The starting design was a 72-residue, four-helix minibinder set against RuvC from Actinomycetota, an endonuclease that resolves Holliday junctions in DNA. All structures and effects on binding described here were computed, not measured.

Target sequence: MTRILGVDPGLTRCGVGVIDLGRSRKTTLVFVDVIQSPKTAELDARIGSIGDNLEKVIAKFKPDVIAIERVFSQQNLSSVMGTAQVAGVAIFLAHKYKIPMAMHTPTEVKAAVTGSGRAGKAQVGAMVAKLLGLDEVPKPADAADALAIAICQGYRGSNSSTSYTKAQQKWHSAVKSARGKSNR

Starting binder sequence: SGPVAEAIRRLLPTMTDDEVIEMKDLMDPGDEYKTPAEIKAYYEEEGDPNPSETVVNYQLLMAEVERREAAQ

Co-folded model of the target and the binder:
């Protein structure tokens, strides 16, 4: 029995999903929530509140592994984006509590849950509900996404890639070259 | 369209279907952000230093996804 916390990072809405992975890859829902912070609060208060709530989930459910969805910023590979800041908090908490972590791309998550990296959002949500034995797709979408990330971690294991993909590298290179600032 | 948008326009035809879909999934603001103004607001909320540029590039990406789906 392996307990997995999936994190769908976001400054306004941060999805958290806890599942138990049993024998024969049977998945059982333990907890799901969407941590929200008001858009009008100062950044430090927003990040602090998200961190406090993530820490409460970790303390209560004691996951064996934390899976985080990989974030992307066109402007650079780090982190003017609130999503990347929340991902950083989740990484910090994994370290603080000595819990192994993995990162997965959205395409990896879709492939693990549905068998196709080309699956639509609705297909992913429907498969999450089916795999967890739920009567309906978890709402809001951030909740379903967090559960999908946790399921992906359960199916793919701890050997998940954390490297930037070839597509990401091509995109960043094209943007940098067009600006001319970083291509010396 | 600026030099970044032109670079993305030239890039997209060279990418595989899987690479295009991967970038779409990575850049997708979610179903609640539908209009260009809403998508721009999403990138602003996330701290993007040039959200107008990012919206243009996302629109180019989505047009390419749609073009490839129509060709199938």
């Amino acid at each position: 029995m392996t307990r997995i916390l999936g994190v769908d990072p976001g400054l306004t809405r941060c999805g958290v999903g806890v599942i138990d992975l049993g024998r024969s890859r049977k998945t059982t829902l333990v907890f799901v929530d969407v941590i929200q912070s008001p858009k009008t609060a100062e950044l430090d208060a927003r990040i602090g509140s998200i961190g406090d709530n993530l820490e409460k989930v970790i303390a209560k459910f004691k996951p064996d592994v934390i899976a985080i969805e990989r974030v992307f910023s066109q402007q650079n590979l780090s982190s003017v984006m609130g999503t990347a800041q929340v991902a950083g908090v989740a990484i910090f908490l994994a370290h603080k509590y000595k819990i192994p972590m993995a990162m997965h791309t959205p395409t990896e998550v879709k492939a693990a849950v549905t068998g196709s990296g080309r699956a639509g959002k609705a297909q992913v949500g429907a498969m999450v509900a089916k795999l967890l034995g739920l009567d309906e797709v978890p709402k809001p979408a951030d909740a379903a996404d967090a559960l999908a990330i946790a399921i992906c971690q359960g199916y793919r294991g701890s050997n998940s890639s954390t490297s930037y993909t070839k597509a990401q590298q091509k995109w960043h290179s094209a943007v940098k070259s067009a600006r001319g600032k970083s291509n010396r | 369209s600026g030099p970044v948008a032109e670079a993305i326009r030239r890039l997209l035809p060279t990418m595989t279907d899987d690479e295009v879909i991967e970038m779409k999934d990575l850049m997708d603001p979610g179903d609640e952000y539908k209009t260009p103004a809403e998508i721009k607001a999403y990138y602003e909320e996330e701290g993007d230093p040039n959200p107008s540029e990012t919206v243009v590039n996302y629109q180019l990406l989505m047009a390419e996804v749609e073009r490839r789906e129509a060709a199938q």

Binder residues Ile8, Leu11, Met23, Leu26, Met27 and Leu61 formed a nonpolar surface over the target's Trp171 and Phe72. Along binder helix 2, Asp17 and Asp18 paired with target Arg118, Glu22 hydrogen-bonded to target Thr165, and Asp25 formed a salt bridge with target Lys110. In helix 3, the binder's Glu45 paired with target Lys39, while its Glu46 bonded to the target segment from Met81 to Thr83. Binder Asp48, Glu53, Thr54 and Asn57 made a polar network around target Gln74 and Gln75.

## Round 1

The predicted interface after L26M+Q72W was plausibly more stable, and this variant became the parent sequence. In binder helix 2, Leu26 had rested on target Phe72, Pro106 and Gln168; the longer, more flexible methionine kept the first two and reached target Arg70 and Thr105. At the binder's C-terminus, Trp72 lay against target Arg118, which glutamine had only grazed. An indole ring suits arginine's flat guanidinium group, but either replacement could have supplied the gain.

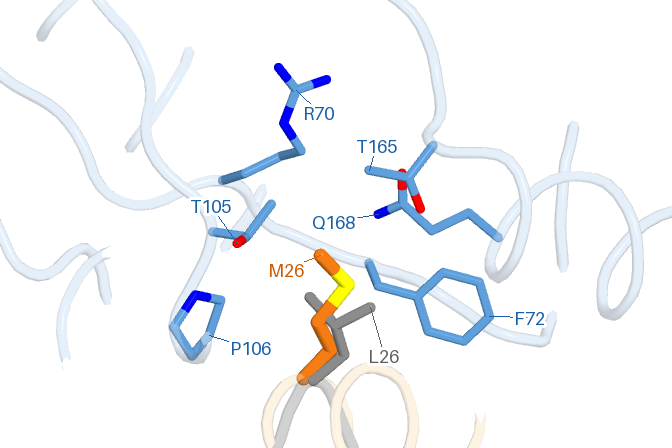
L26M, with the old side chain in gray, the new one in orange, and target residues including Arg70, Phe72, Thr105 and Pro106 in blue. These views use one predicted model apiece and draw its polar contacts as dashes; the text goes by what most predictions agree on, which may be fewer bonds.

## Round 2

Under M26L+T54G, predicted affinity fell sharply, and the parent sequence was kept. The variant could not be placed reliably, leaving its contacts unknown. Leucine merely restored the starting residue, whereas glycine removed a helix 4 side chain that had touched target Gln74 and hydrogen-bonded to Gln75. Glycine may also have loosened the helix.

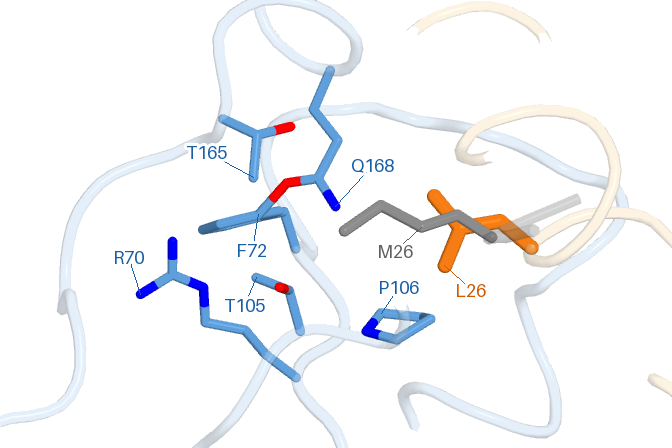
M26L beside target Arg70, Phe72, Pro106 and Gln168.

## Round 3

On this prediction, I21Q+E22T would make binding much weaker, so the pair was dropped. In the parent's helix 2, Ile21 lay against target Arg118 and Glu22 bonded to target Thr165. No dependable bound structure emerged. Threonine, being short and β-branched, might have failed to reach its partner or strained the helix, although its effect was not separated from that of I21Q.

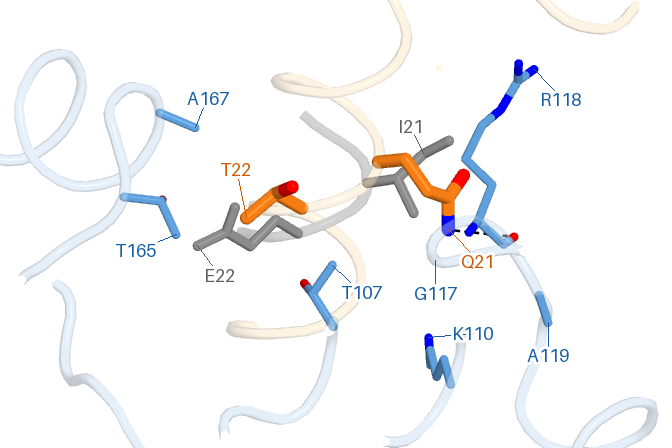
I21Q+E22T near target Arg118, Thr165 and Ala167.

## Round 4

The modelled interface after I21Q+E46Q was plausibly less stable, and the parent sequence stood. Binder Gln21 still leaned on target Arg118. In helix 3, Gln46 kept the backbone bond to target Gly82 but lost glutamate's hydrogen bonds to target Thr83. A carboxylate suits the exposed amides near the start of a helix, which may explain the decline, though contacts with target Pro106 and Arg70 also disappeared.

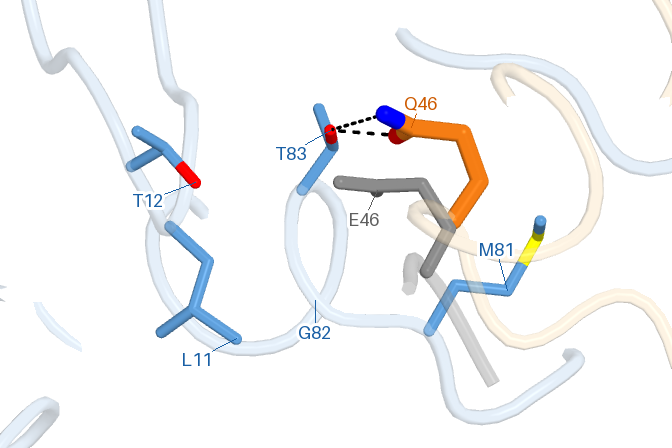
E46Q beside target Met81, Gly82 and Thr83.

## Round 5

Under I21V+E32Q, computed affinity held roughly steady, and neither replacement was adopted. The smaller valine preserved isoleucine's contact with target Arg118. In the binder loop after helix 2, Gln32 only brushed target Arg13, where glutamate had formed a salt bridge, suggesting that this charge pair contributed little.

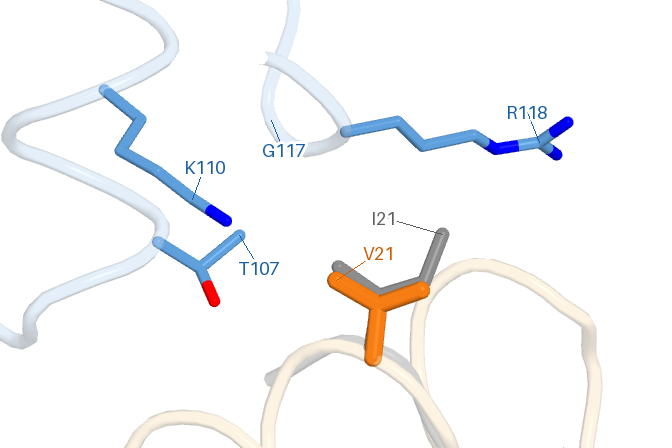
I21V near target Gly117 and Arg118.

## Round 6

D17A+Y33Q+N57D was predicted to make binding much weaker and was discarded. Binder Asp17 had paired with target Arg118, and binder Asn57 had bonded to target Gln74 while touching Trp171. Tyr33, in a binder loop, had no consistent partner. The variant's position was unresolved, so a lost salt bridge, a new charge beside tryptophan and a disturbed binder fold all remained possible causes.

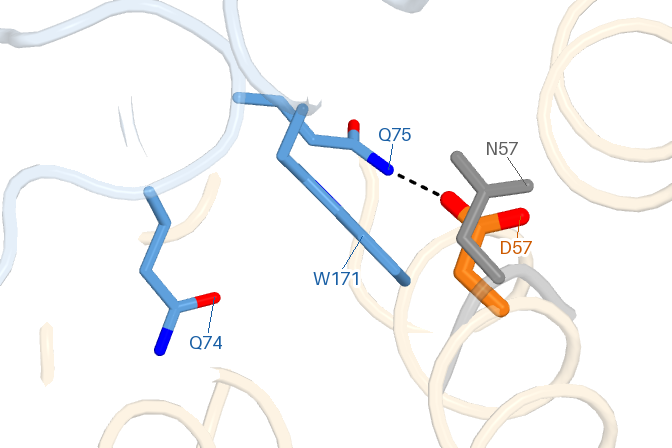
N57D beside target Gln74, Gln75 and Trp171.

## Round 7

The computed interface after M26L+Q59M was plausibly as stable as before, and the parent sequence was retained. Binder Leu26 exchanged target Arg70 and Thr105 for Gln168, and binder Asp25 lost its hydrogen bond to target Thr107. Position 59 in helix 4 had no lasting target contact with either side chain. This tolerance of leucine pointed toward T54G as the liability in round 2 and Q72W as the benefit in round 1, without strictly isolating either.

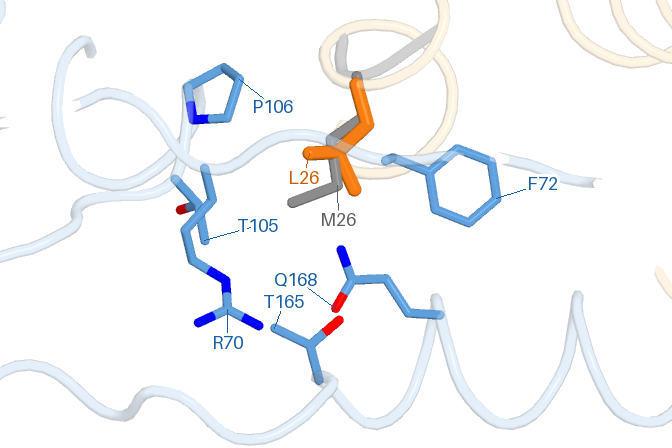
M26L among target Phe72, Thr105, Pro106 and Gln168.

## Round 8

Under T14E+D31A+N57S, expected affinity dropped steeply, and the set was rejected. Binder Thr14, in helix 1, and Asp31, in a loop, had only skimmed target Lys170 and Lys121, respectively. Serine shortened the side chain that had met target Gln74 and Trp171. With no trustworthy placement of the variant, the contacts did not explain so large a loss.

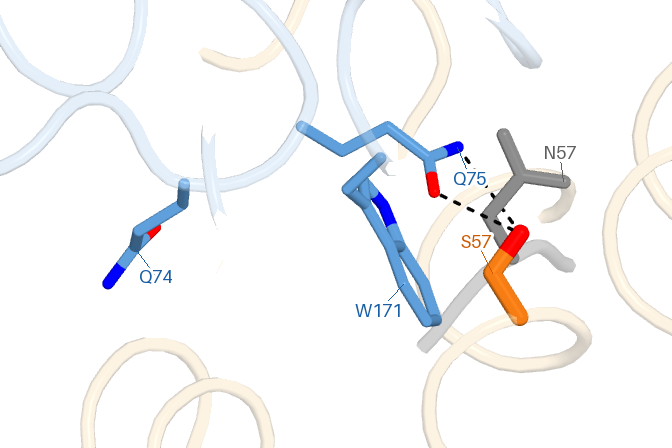
N57S near target Gln74, Gln75 and Trp171.

## Round 9

On this prediction, N57S+L61A would make binding stronger, and the pair entered the parent sequence. Both helix 4 side chains drew back from target Trp171, though Ser57 kept the hydrogen bond to target Gln74. Binder Leu12 and Met15 now reached that tryptophan, so the smaller residues may have let it settle against the helix 1 side of the binder. The gain came despite binder Arg10 approaching the like-charged target Lys181. Serine at position 57 was evidently acceptable in this company, whatever its part in round 8.

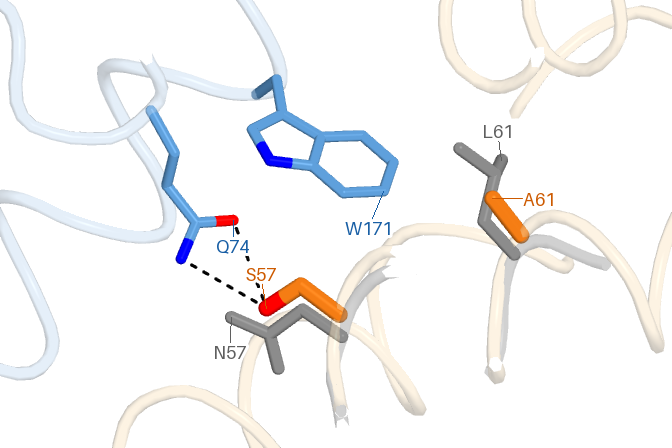
N57S+L61A beside target Gln74 and Trp171.

## Round 10

The predicted interface after E22M+D25G+E45R was plausibly far less stable; the parent sequence stayed. Binder Glu22 had bonded to target Thr165, binder Asp25 to target Thr107 and Lys110, and binder Glu45 to target Lys39. No credible complex was obtained. Removing these acids probably cost polar contacts, while arginine would have faced a lysine of the same charge.

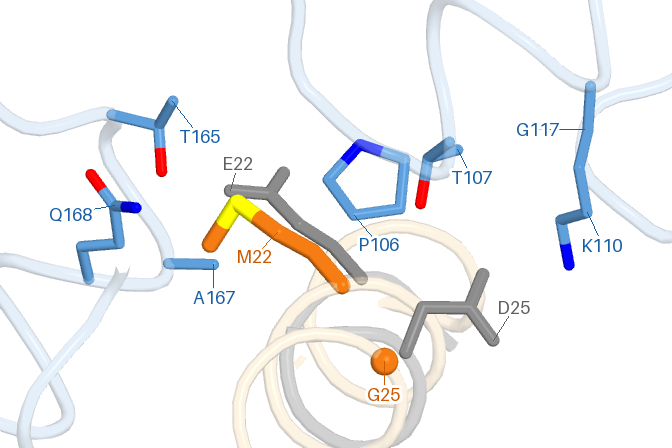
E22M+D25G, laid onto the parent's pose, near target Thr107, Lys110 and Thr165.

## Round 11

Under M26R+D48Y, modelled affinity went down greatly, and the variant was set aside. Binder Met26 had nestled against target Phe72, Thr105 and Pro106, and the binder's loop residue Asp48 had bonded to target Gln75. A charge in that largely nonpolar patch or a bulky ring in the loop could have been responsible, but the variant's placement was too uncertain to tell.

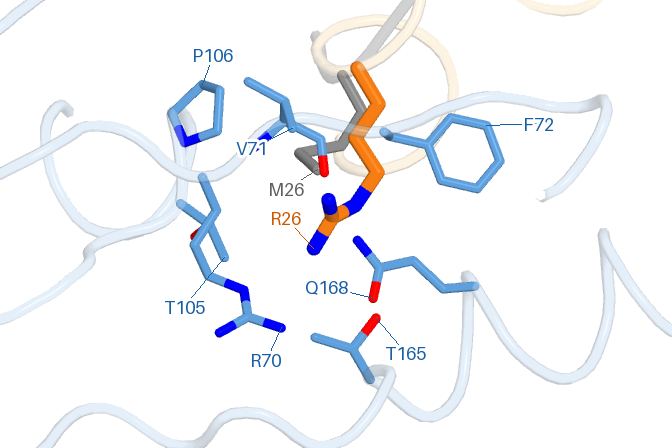
M26R, superimposed on the parent's pose, beside target Arg70, Phe72, Thr105 and Pro106.

## Round 12

E22Q+P49S was predicted to leave binding little different and was not carried forward. Binder Gln22 kept the hydrogen bond to target Thr165, suggesting that reach and polarity mattered more there than charge. In the binder loop, Ser49 largely gave up proline's contact with target Gln75. New salt bridges from binder Asp28 and Asp31 to target Lys121, and a backbone bond from binder Asn50 to target Gln75, brought no net gain.

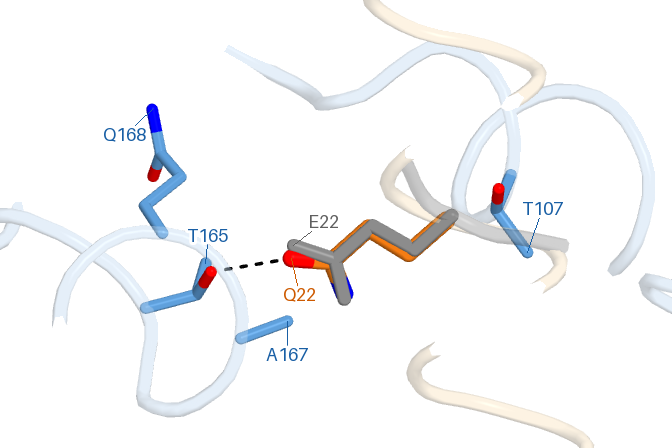
E22Q near target Thr165, Ala167 and Gln168.

## Round 13

The modelled interface after E32P+A61L+W72Q was plausibly less stable, leaving the parent sequence in place. Binder Pro32 lost the salt bridge to target Arg13, along with an unfavorable approach to target Asp142. Restored Leu61 met target Trp171 again as binder Leu12 lost it, consistent with competition for the ring. Binder Gln72 scarcely reached target Arg118, which also lost its salt bridge with binder Asp17. Given round 5, the reversions seemed likelier causes than the missing Glu32 charge, although proline could have distorted the loop.

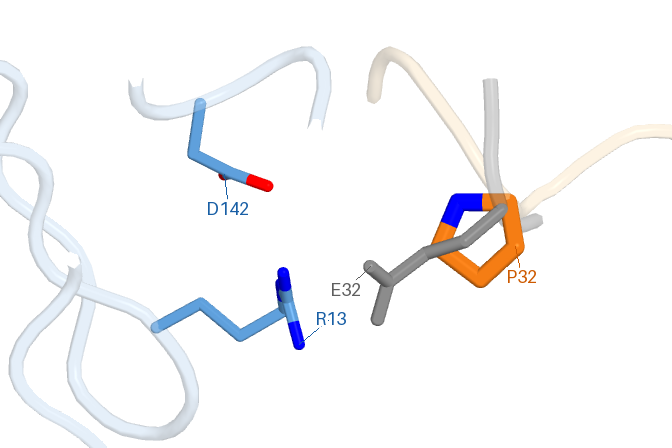
E32P beside target Arg13 and Asp142.

## Round 14

Under V4Y+M27L+E45D, predicted affinity went down, and none was kept. In binder helix 1, Tyr4 extended beyond valine's partner, target Val175, to Ala178, Arg179 and Gln75. It bonded to that glutamine while binder Asp48 and Glu53 lost their bonds to it, so it may have displaced existing partners. Binder Leu27 retained target Phe72 and Trp171 but lost Gln74. Binder Asp45 shifted its salt bridge from target Lys39 to target Arg46 and bonded to target Thr12.

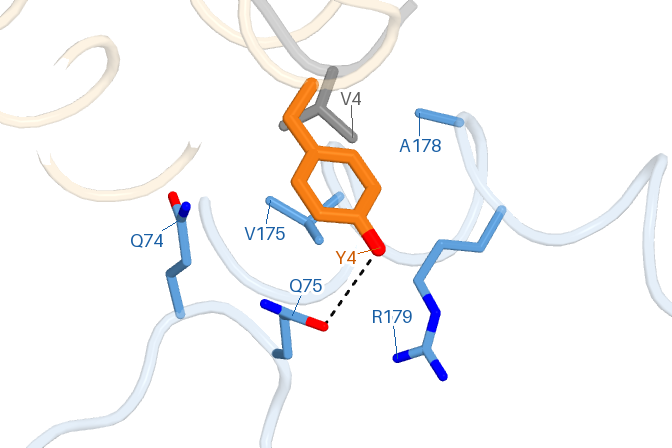
V4Y near target Gln75, Val175, Ala178 and Arg179.

## Round 15

On this prediction, D31Q+Y42D+E53S would make binding far weaker, so the parent sequence remained. In binder helix 4, Glu53 had hydrogen-bonded to target Gln74 and Gln75 and paired with Arg179; the short serine kept none of these bonds. Binder positions 31 and 42 had made only glancing contacts. E53S was thus the most visible suspect, though Y42D might have disturbed helix 3. Farther away, binder Met27 lost target Phe72, and binder Glu32 lost target Arg13.

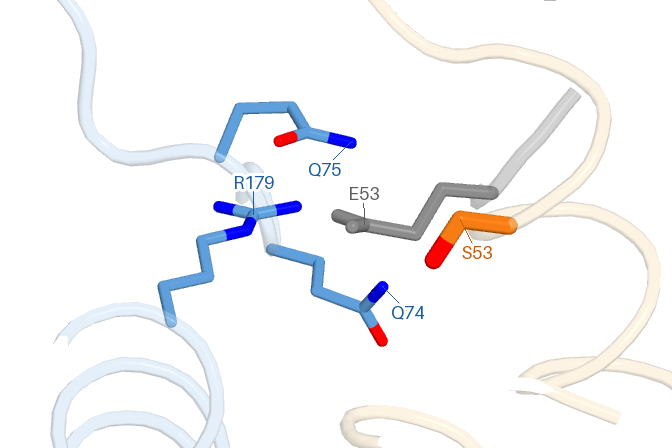
E53S beside target Gln74, Gln75 and Arg179.

## Round 16

The computed interface after E45Q+E46D+T54L was plausibly more stable, and the variant became the parent sequence. Binder Gln45 traded its salt bridge with target Lys39 for hydrogen bonds to that lysine and target Thr12. Binder Asp46 kept the bonds to target Thr83 that glutamine had lost in round 4, supporting a role for the carboxylate. Binder Leu54 gave up threonine's bond to target Gln75 and lay against Gln74. Nearby, binder Asp48 released target Gln75, while binder Pro49 gained target Leu77 and Val80. Better nonpolar packing may have helped, but no replacement was tested alone.

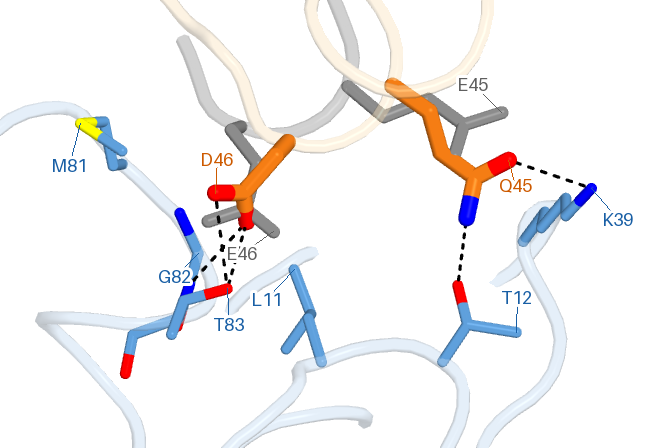
E45Q+E46D near target Thr12, Lys39, Gly82 and Thr83.

## Round 17

Under E22F+L54Q, expected affinity fell a long way, and both replacements were discarded. Phenylalanine's side chain could not reproduce the hydrogen bond from binder Glu22 to target Thr165, and glutamine put a polar group where binder Leu54 had covered target Gln74. Either could have mattered, since no reliable arrangement was found to distinguish them.

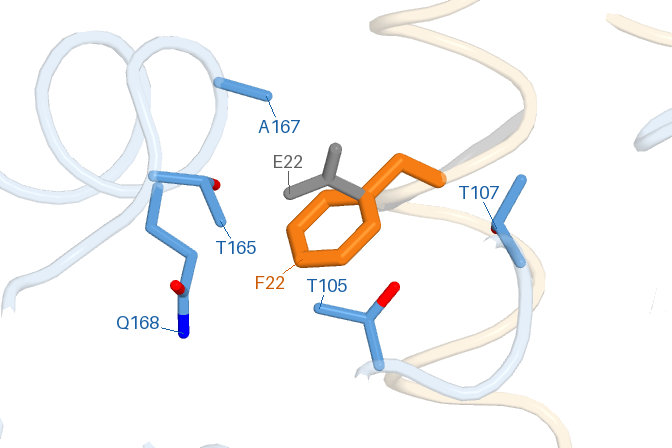
E22F, overlaid on the parent's pose, near target Thr107, Thr165 and Gln168.

## Round 18

D48T+N50M was predicted to weaken binding greatly and was not adopted. These binder loop positions made only marginal contacts, with target Met81 and Gln75 before and with target Ser78, Ser79 and Arg179 afterward. However, binder Asp46 lost its bonds to target Gly82, and binder Val4 lost target Arg179, although binder Asp18 gained a salt bridge with target Arg118. Aspartate and asparagine often stabilize turns, so the original loop may have held Asp46 in position.

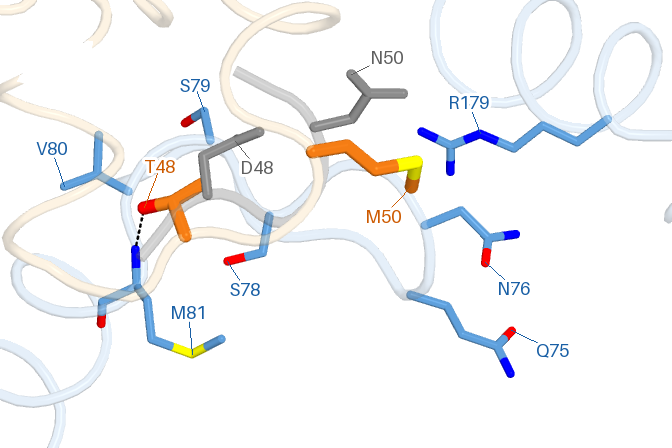
D48T+N50M near target Gln75, Ser78, Ser79, Met81 and Arg179.

## Resulting design and target preferences

The best design came from round 16 and carried L26M+E45Q+E46D+T54L+N57S+L61A+Q72W. Its predicted binding was far stronger than that of the starting design, and its interface was modelled with confidence.

Final binder sequence: SGPVAEAIRRLLPTMTDDEVIEMKDMMDPGDEYKTPAEIKAYYEQDGDPNPSELVVSYQLAMAEVERREAAW

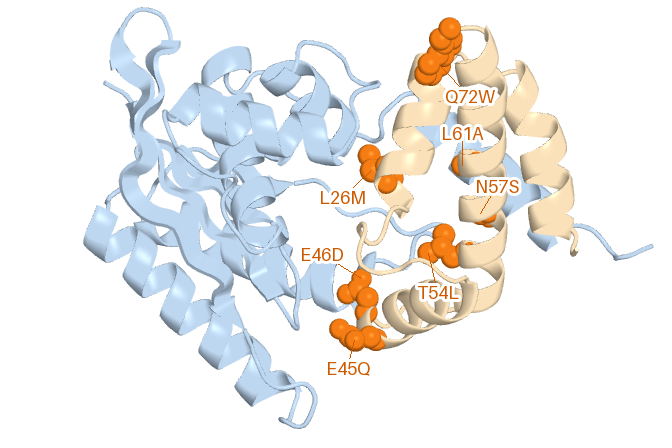
The final complex, with the target in pale blue, the binder in pale orange, and side chains that differ from the start as orange spheres.

The predictions favored a nonpolar surface around target Trp171 and Phe72, supplied by binder Ile8, Leu11, Leu12, Met15, Met23 and Met27, with methionine or leucine at position 26. Small residues at binder positions 57 and 61, introduced together, appeared to improve that fit. Target Arg118 was best served by binder Trp72, alongside Asp17 and an aliphatic residue at position 21.

Among the binder's polar positions, the predictions favored a carboxylate at 46 for target Gly82 and Thr83, glutamate at 53 for target Gln74, Gln75 and Arg179, glutamate or glutamine at 22 for target Thr165, and aspartate at 25 for target Thr107 and Lys110. Charge seemed dispensable at binder positions 32 and 45, and leucine suited position 54 in combination with Gln45 and Asp46.

The predictions disfavored variants with glycine in the binder's contacting helices, short or nonpolar residues at 22, arginine at 26 or 45, aspartate at 57, tyrosine at 4, or replacements of Asp48 and Asn50. Because replacements always came in groups, each of these preferences remained an inference.